Scientist: A helical tyrosine stands out at this site on GemA, a regulatory protein from Bacteroidales, with hydrophobic side chains and aspartates nearby.

The target is: MMEQKTKKPISKSLIKRLHIIYSAQGIDDEQKRAILLDLTDGRTNTTKELTYSEAMYLCGYLNGAKKENQDLTITEREIRRRRSAVLKRVQRIGIDTTDWGAVNAFCLDTRIAGKKFRELDGEELLLLIPKLESILKKKEDGGY

The starting 64-residue minibinder is: NNSEETQALVIRFMILQKFKRLFRRAGVGEEESERMIAEIDRRLKEMSLEELKELLEILDEALA

Co-folded model of the target and the binder:
Amino acid sequence: MMEQKTKKPISKSLIKRLHIIYSAQGIDDEQKRAILLDLTDGRTNTTKELTYSEAMYLCGYLNGAKKENQDLTITEREIRRRRSAVLKRVQRIGIDTTDWGAVNAFCLDTRIAGKKFRELDGEELLLLIPKLESILKKKEDGGY
Amino acid sequence: NNSEETQALVIRFMILQKFKRLFRRAGVGEEESERMIAEIDRRLKEMSLEELKELLEILDEALA
Repeated sequence: MMEQKTKKPISKSLIKRLHIIYSAQGIDDEQKRAILLDLTDGRTNTTKELTYSEAMYLCGYLNGAKKENQDLTITEREIRRRRSAVLKRVQRIGIDTTDWGAVNAFCLDTRIAGKKFRELDGEELLLLIPKLESILKKKEDGGY
Repeated sequence: NNSEETQALVIRFMILQKFKRLFRRAGVGEEESERMIAEIDRRLKEMSLEELKELLEILDEALA
């Protein structure tokens, strides 16, 4: 009889918890299968077939990301949203937003912001959006 | 949905798993691998979605 030493089966509650987390994070079925295949080095794409250790690790990783979002202040979350909105428009203007030198050079122009992108505070980011929209409209209208 | 936040989360996770495999192939000990993975995770959070996608492609080639 070997069952004297307890061996926990994979927890049904942990499986259920993972599916709740997938839904909360917006992870679709294709992304879920990709994550599971990568985690298990090709062994499975199914949550119920994870080892307990793999399931605990994945749960901790995905919960950690959710906690980070919840720990951010409303102001910090809003600033991140504004940064994203600005960069999206800078990219639409034609600047390579993977090149921070290019982004900073654009922002340093006193007619734009007069400082580097990462130096912009939340109010400056907010006020920059309509200025960028104006530049975008000029590009569409004045394309000579 | 194509939420950039969700895409980045998924891609960062996949990148970490691929680095773990590379370190195992290279004979890096478990303890040192954990320290290196923690540092990589911190650096990944500073990267844009496009940078993350490019890194993922590089790692896929390296593991092929």

How do they meet?

Colleague: All structures and binding effects here are computed estimates, still to be confirmed by experiment. On the binder's first helix, Leu9, Phe13 and Leu16 surround that tyrosine, target Tyr61. Farther along, binder Lys18 and Arg21 pair with target Asp38.

Scientist: Is binding lost with binder Leu9 to Tyr and Lys20 to Glu?

Colleague: Yes, predicted binding falls sharply. Leu9 lies against target Gln25, Tyr61 and Leu62, and Lys20 hydrogen-bonds to target Tyr57. The variant has no reliable placement, so the added bulk, the reversed charge or both could be responsible.

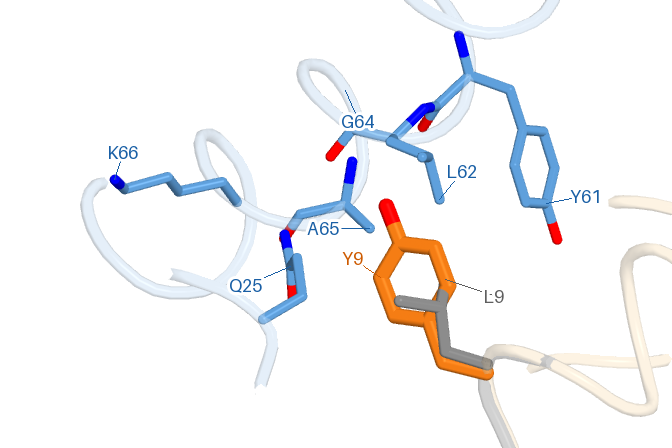
Leu9 to Tyr on the earlier pose, with the old side chain gray, the new one orange, and target residues including Gln25, Tyr61 and Leu62 blue. Each close-up shows one of several predicted models, with close polar atoms joined by dashes; some don't hold up in repeat predictions, and the text doesn't count them.

Scientist: Could Phe13 to Ile, Gln17 to Trp and Arg21 to His weaken the interaction?

Colleague: Yes, probably severely, and no dependable pose emerges. The original residues span the target's hydrophobic patch around Leu39 and its acidic Asp38 and Asp41, so no single replacement can be blamed.

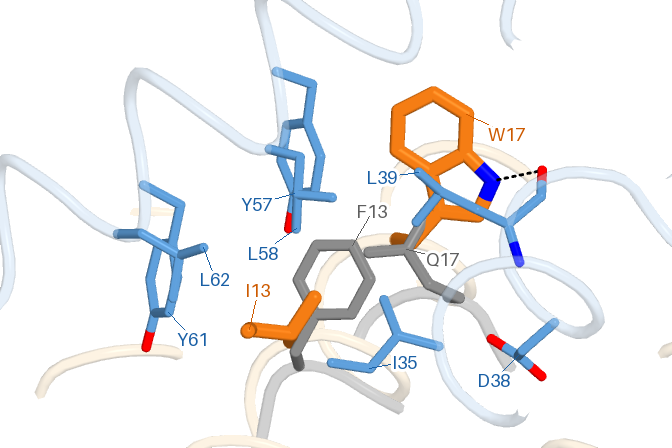
Phe13 to Ile and Gln17 to Trp near target Ile35, Leu39, Tyr57 and Tyr61.

Scientist: With Gln17 to Arg and Lys45 to Gly, does the binder become less sticky?

Colleague: Yes, much less in the prediction, and its position becomes uncertain. Arginine may fit poorly where Gln17 meets target Asp38, Leu39 and Tyr57. Lys45 has no steady contact, but glycine could destabilize the binder's second helix.

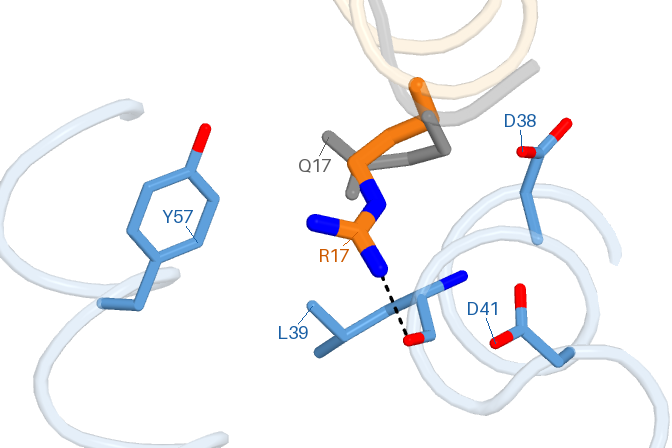
Gln17 to Arg near target Asp38, Leu39 and Tyr57.

Scientist: True or false: Met14 to Arg strengthens binding.

Colleague: True, predicted binding improves, making this the current lead. Methionine only rests against target Asp38, whereas arginine forms a salt bridge with it and also lies along Ala34 and Ile35. That apparently outweighs binder Arg21 losing its bonds to Asp38 as the pose shifts.

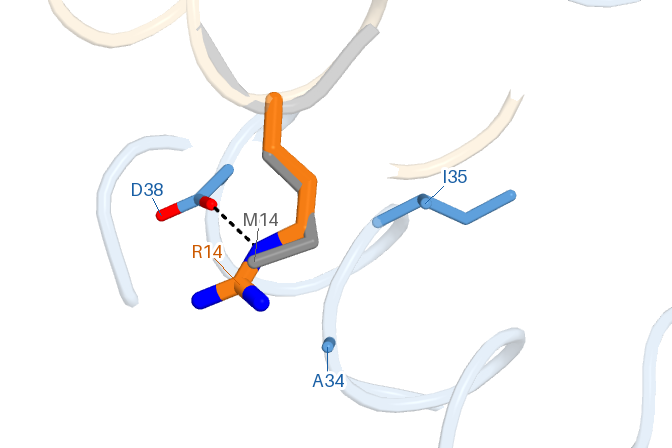
Met14 to Arg near target Ala34, Ile35 and Asp38, with the old binder laid onto the new pose.

Scientist: Would Met36 to Ile and Glu46 to Gln compromise the hold?

Colleague: Unlikely; the modelled hold stays about the same. Neither second-helix position steadily touches the target before or after, and neither replacement is kept.

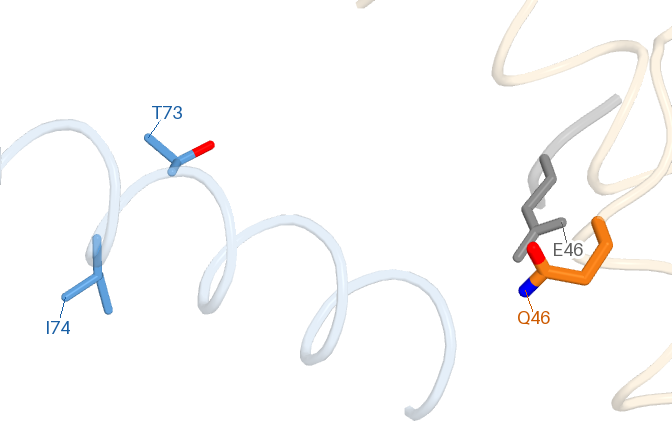
Glu46 to Gln with target Thr73 and Ile74.

Scientist: Are Asn1 to Ser, Arg14 to Met and Glu46 to Gln tolerated without loss of affinity?

Colleague: No, computed affinity drops. Ser1, at the binder's tip, only grazes target Asp28 and Gln31, and Gln46 makes no steady contact. The likeliest cause is losing Arg14's salt bridge to target Asp38 and its contact with Ile35.

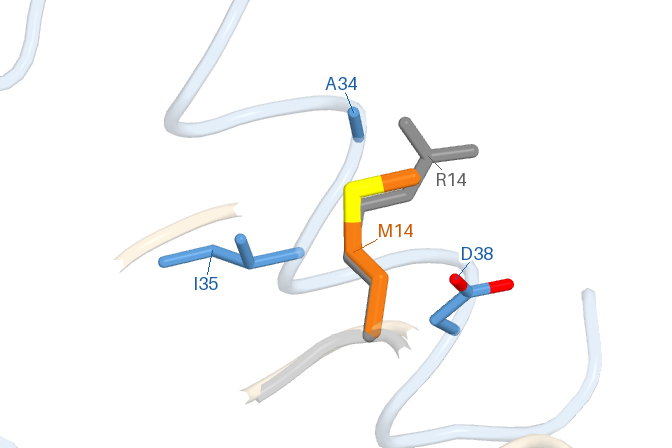
Arg14 to Met near target Ala34, Ile35 and Asp38, with the old binder laid onto the new pose.

Scientist: Is binding lost with Val10 to Ile?

Colleague: Yes, predicted binding declines. Both side chains touch target Ile27, Gln31 and Ile35, but binder Leu9 loses target Gln25, and binder Asp41 loses its hydrogen bond to target Tyr61. The extra carbon may disturb a close fit.

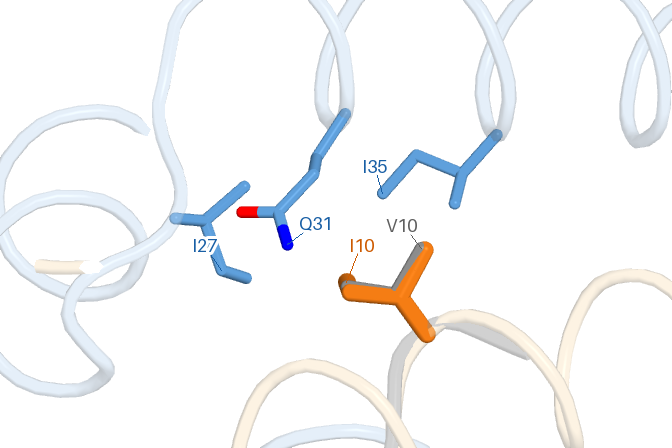
Val10 to Ile near target Ile27, Gln31 and Ile35.

Scientist: Could Phe13 to Leu, Leu16 to Ile and Lys20 to Arg weaken the interaction?

Colleague: Yes, they are expected to. Leu13 keeps target Ile35 and Tyr61 but loses Leu39, Tyr57 and Leu58, suggesting an underfilled patch. Ile16 still meets Tyr61, while Arg20 gives up lysine's hydrogen bond and only brushes Tyr57.

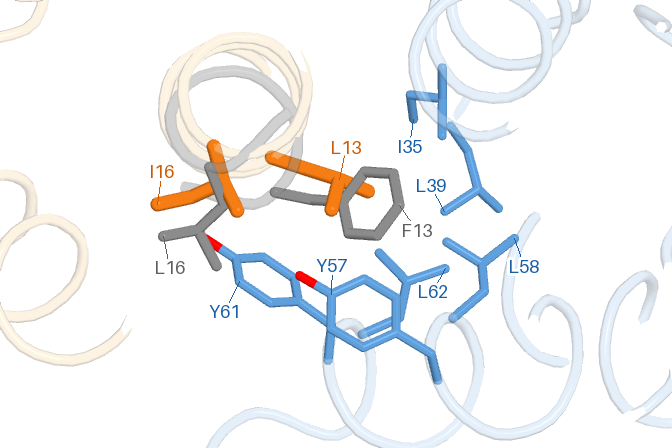
Phe13 to Leu and Leu16 to Ile near target Ile35, Leu39, Tyr57 and Tyr61.

Scientist: With Phe13 to Trp, does the binder become less sticky?

Colleague: Yes, far less, as modelled. Tryptophan keeps phenylalanine's partners and even hydrogen-bonds to the backbone of target Ile35. However, the pose shifts, and binder Leu9, Val10 and Arg14 lose target Tyr61, Ile27 and Ile35, respectively. The larger ring seems to pry its neighbours away.

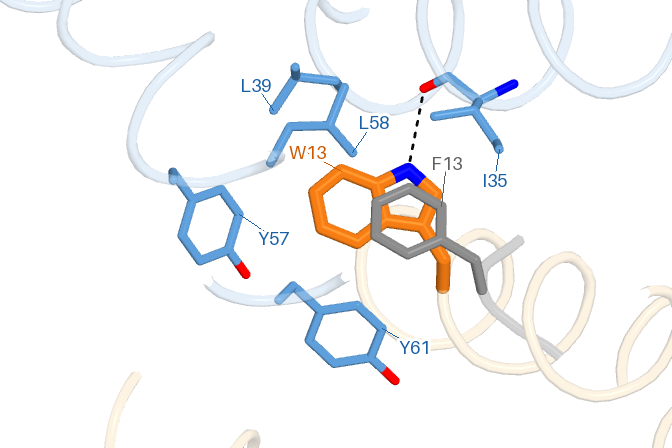
Phe13 to Trp near target Ile35, Leu39, Tyr57, Leu58 and Tyr61.

Scientist: True or false: Arg12 to His, Arg14 to Lys and Glu39 to Arg strengthen binding.

Colleague: False; predicted binding is much weaker, with no trustworthy pose. In the current lead, Arg12 skims target Tyr61 and binder Glu39 has no steady partner. That casts suspicion on replacing Arg14 beside target Asp38, without isolating it.

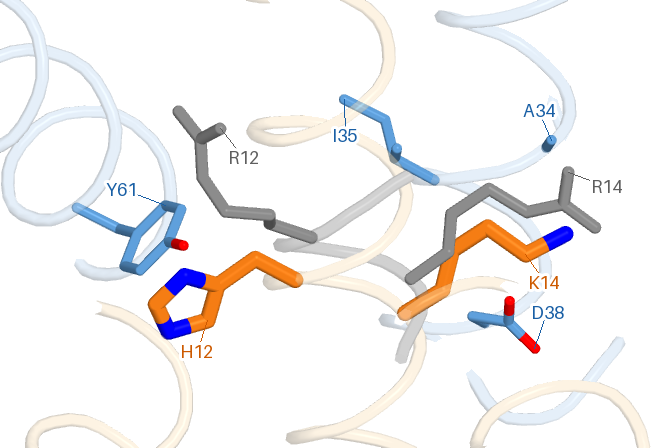
Arg14 to Lys and Arg12 to His with target Ala34, Ile35, Asp38 and Tyr61.

Scientist: Would Met36 to Ile and Arg42 to Lys compromise the hold?

Colleague: Unlikely; the computed hold is similar. These conservative second-helix replacements stay off the interface and are not carried forward.

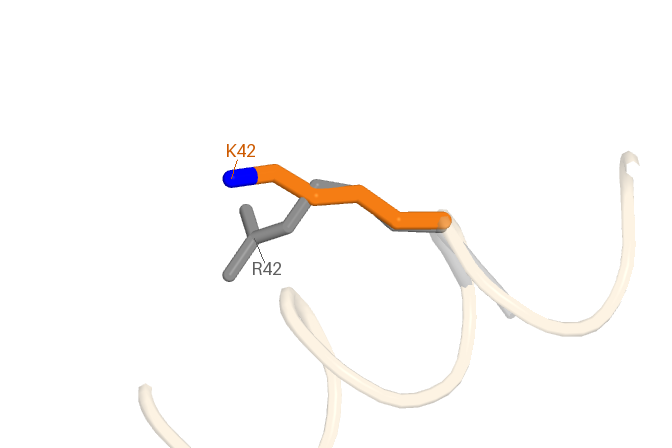
Arg42 to Lys, with the old binder laid onto the new pose and no target residue close enough to draw.

Scientist: Are Glu32 to Tyr and Glu39 to Leu tolerated without loss of affinity?

Colleague: Yes, predicted affinity is essentially unchanged. Both remove negative charge from the second helix without creating a lasting target contact. The current lead stands.

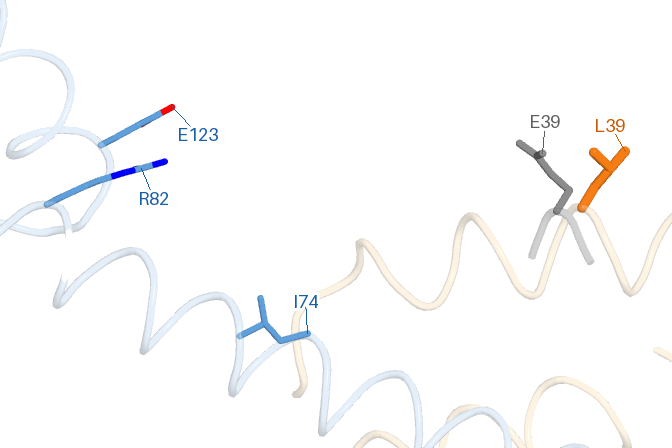
Glu39 to Leu with target Ile74, Arg82 and Glu123.

Scientist: Is binding lost with Gln17 to Met and Leu44 to Ala?

Colleague: No, predicted binding improves, and both join the current lead. Met17 keeps target Asp38 and Leu39 and rests against Tyr57. In the shifted pose, the hydrogen bonds that binder Gln17 and Lys20 make to Tyr57 are gone, so nonpolar packing may suit this spot better. Position 44 has no steady contact, though alanine could contribute indirectly.

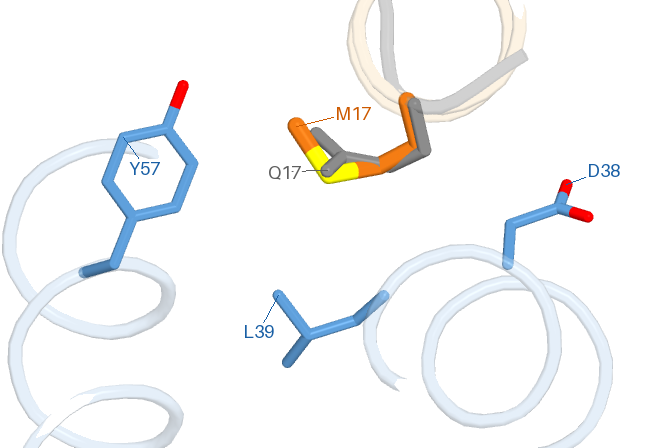
Gln17 to Met near target Asp38, Leu39 and Tyr57.

Scientist: Could Glu5 to Arg, Arg21 to Asn and Glu54 to Arg weaken the interaction?

Colleague: Unlikely; they are expected to strengthen it, and this becomes the current lead. Unlike Glu5, Arg5 hydrogen-bonds to target Gln25 and Asn69. Asn21 trades arginine's salt bridge with target Asp41 for a hydrogen bond to the Asp38 backbone, while binder Arg25 takes over that bridge as the pose shifts. Arg54, on the third helix, has no steady partner. The credit belongs to the combination.

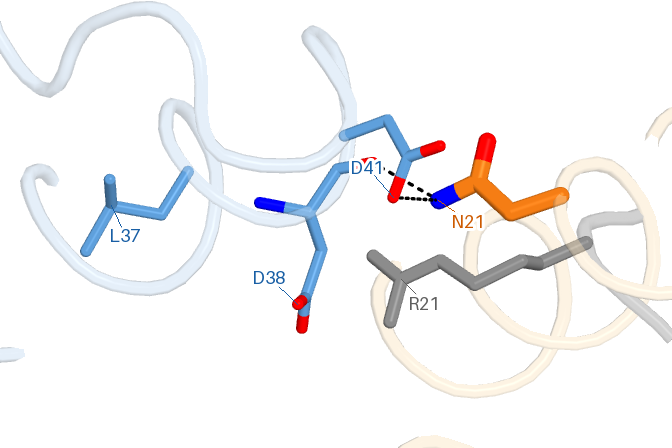
Arg21 to Asn near target Leu37, Asp38 and Asp41.

Scientist: With Leu9 to Lys, Arg24 to Leu and the binder's Asp41 to Ser, does it become less sticky?

Colleague: Yes, less sticky in the prediction. Lys9 leaves target Gln25 and Leu62 for Ala65. Binder Arg24's salt bridge to target Asp41 disappears, as does binder Asp41's hydrogen bond to target Tyr61. New backbone hydrogen bonds to Tyr61 apparently cannot compensate.

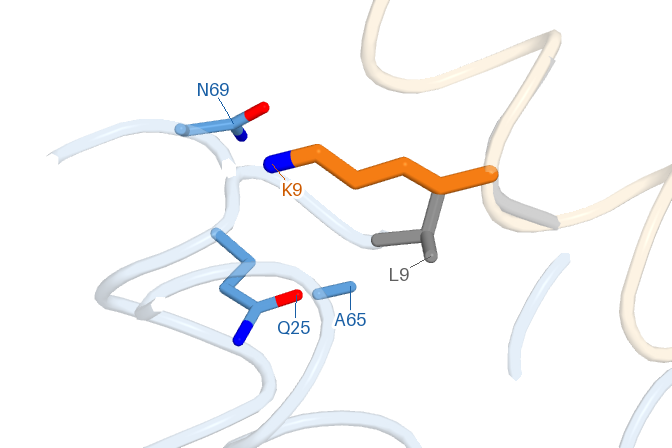
Leu9 to Lys near target Gln25, Ala65 and Asn69, with the old binder laid onto the new pose.

Scientist: True or false: Arg5 to His and Arg14 to Thr strengthen binding.

Colleague: False; computed binding is far weaker. His5 keeps target Gln25 but loses Asn69. Thr14 hydrogen-bonds to target Asp38 but lacks the salt bridge and the packing against Ala34 and Ile35. Both may be too short.

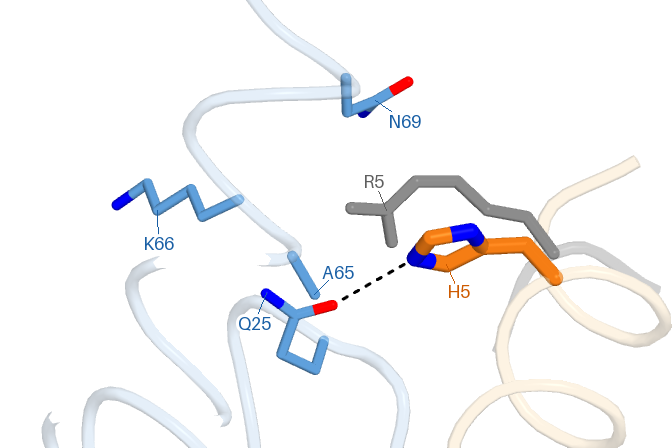
Arg5 to His near target Gln25 and Asn69.

Scientist: Would Val10 to Trp and Lys18 to His compromise the hold?

Colleague: Yes, the modelled hold loosens greatly. Trp10 reaches farther than valine, to target Leu58 and Leu62, but the pose shifts and binder Thr6 loses its hydrogen bond to the backbone of target Gln25. His18 forfeits the salt bridge to target Asp38. Crowding and lost charge could both matter.

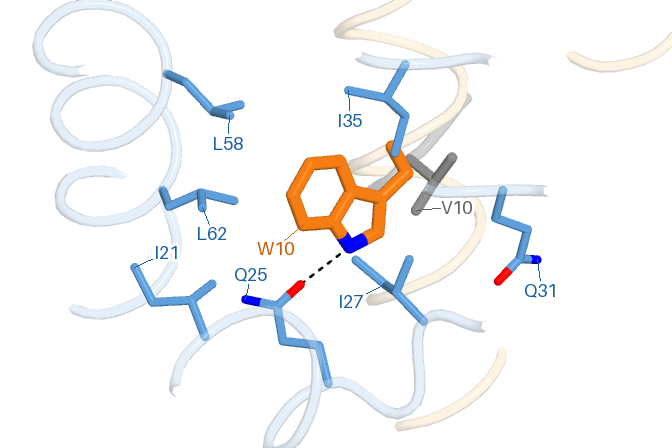
Val10 to Trp near target Gln25, Ile27, Ile35, Leu58 and Leu62.

Scientist: Are Arg5 to Asn and Leu9 to Glu tolerated without loss of affinity?

Colleague: No, predicted affinity falls. Asn5 loses the hydrogen bonds to target Gln25 and Asn69. Glu9, like lysine there, abandons target Gln25 and Leu62 for Ala65, suggesting that neither charge suits this position.

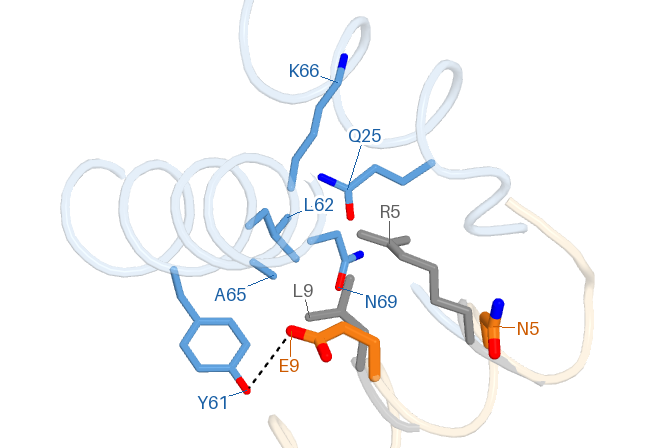
Leu9 to Glu and Arg5 to Asn near target Gln25, Leu62, Ala65 and Asn69.

Scientist: Is binding lost with Arg14 to Lys and Asn21 to Asp?

Colleague: Yes, predicted binding declines steeply. Lys14 still pairs with target Asp38 but loses Ala34 and Ile35, and binder Lys18 lets go of Asp38 as the pose shifts. Asp21 loses asparagine's contacts, perhaps repelled by the target's aspartates.

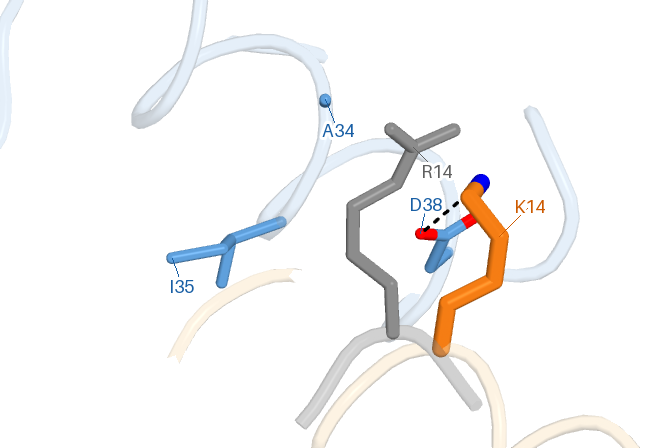
Arg14 to Lys near target Ala34, Ile35 and Asp38.

Scientist: Which design comes out best overall?

Colleague: The one carrying Glu5 to Arg, Met14 to Arg, Gln17 to Met, Arg21 to Asn, Leu44 to Ala and Glu54 to Arg. It is predicted to bind far better than the start, with a confidently modelled interface.

Its sequence is: NNSERTQALVIRFRILMKFKNLFRRAGVGEEESERMIAEIDRRAKEMSLEELKRLLEILDEALA

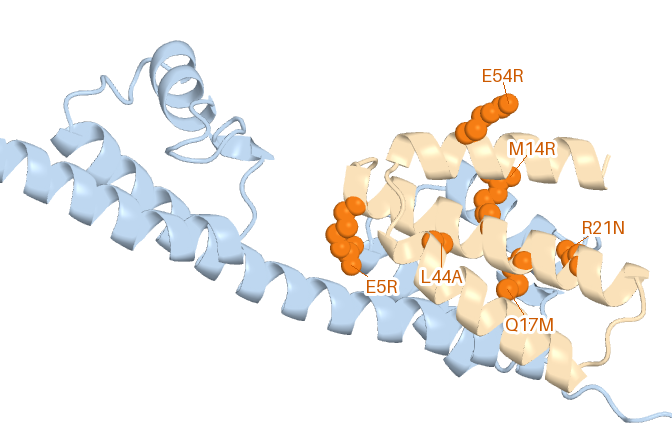
The final complex, with the target pale blue, the binder pale orange and side chains that differ from the start as orange spheres.

Scientist: What does this target want from a binder?

Colleague: The predictions favor a helix with closely sized nonpolar side chains: Leu9 against target Leu62, Val10 against Ile27 and Ile35, Phe13 among Ile35, Leu39 and Tyr61, and Met17 against Tyr57. Around these, they favor Arg14 and Lys18 at target Asp38, neutral Asn21 nearby, Arg24 and Arg25 at target Asp41, and Arg5 reaching target Gln25 and Asn69. Only the preferences at binder positions 10, 13 and 14 rest on single replacements. The predictions argue against extra bulk at 10 or 13 and, less certainly, against a smaller residue at 13, charge at 9, shorter side chains at 5 or 14, and an acid at 21.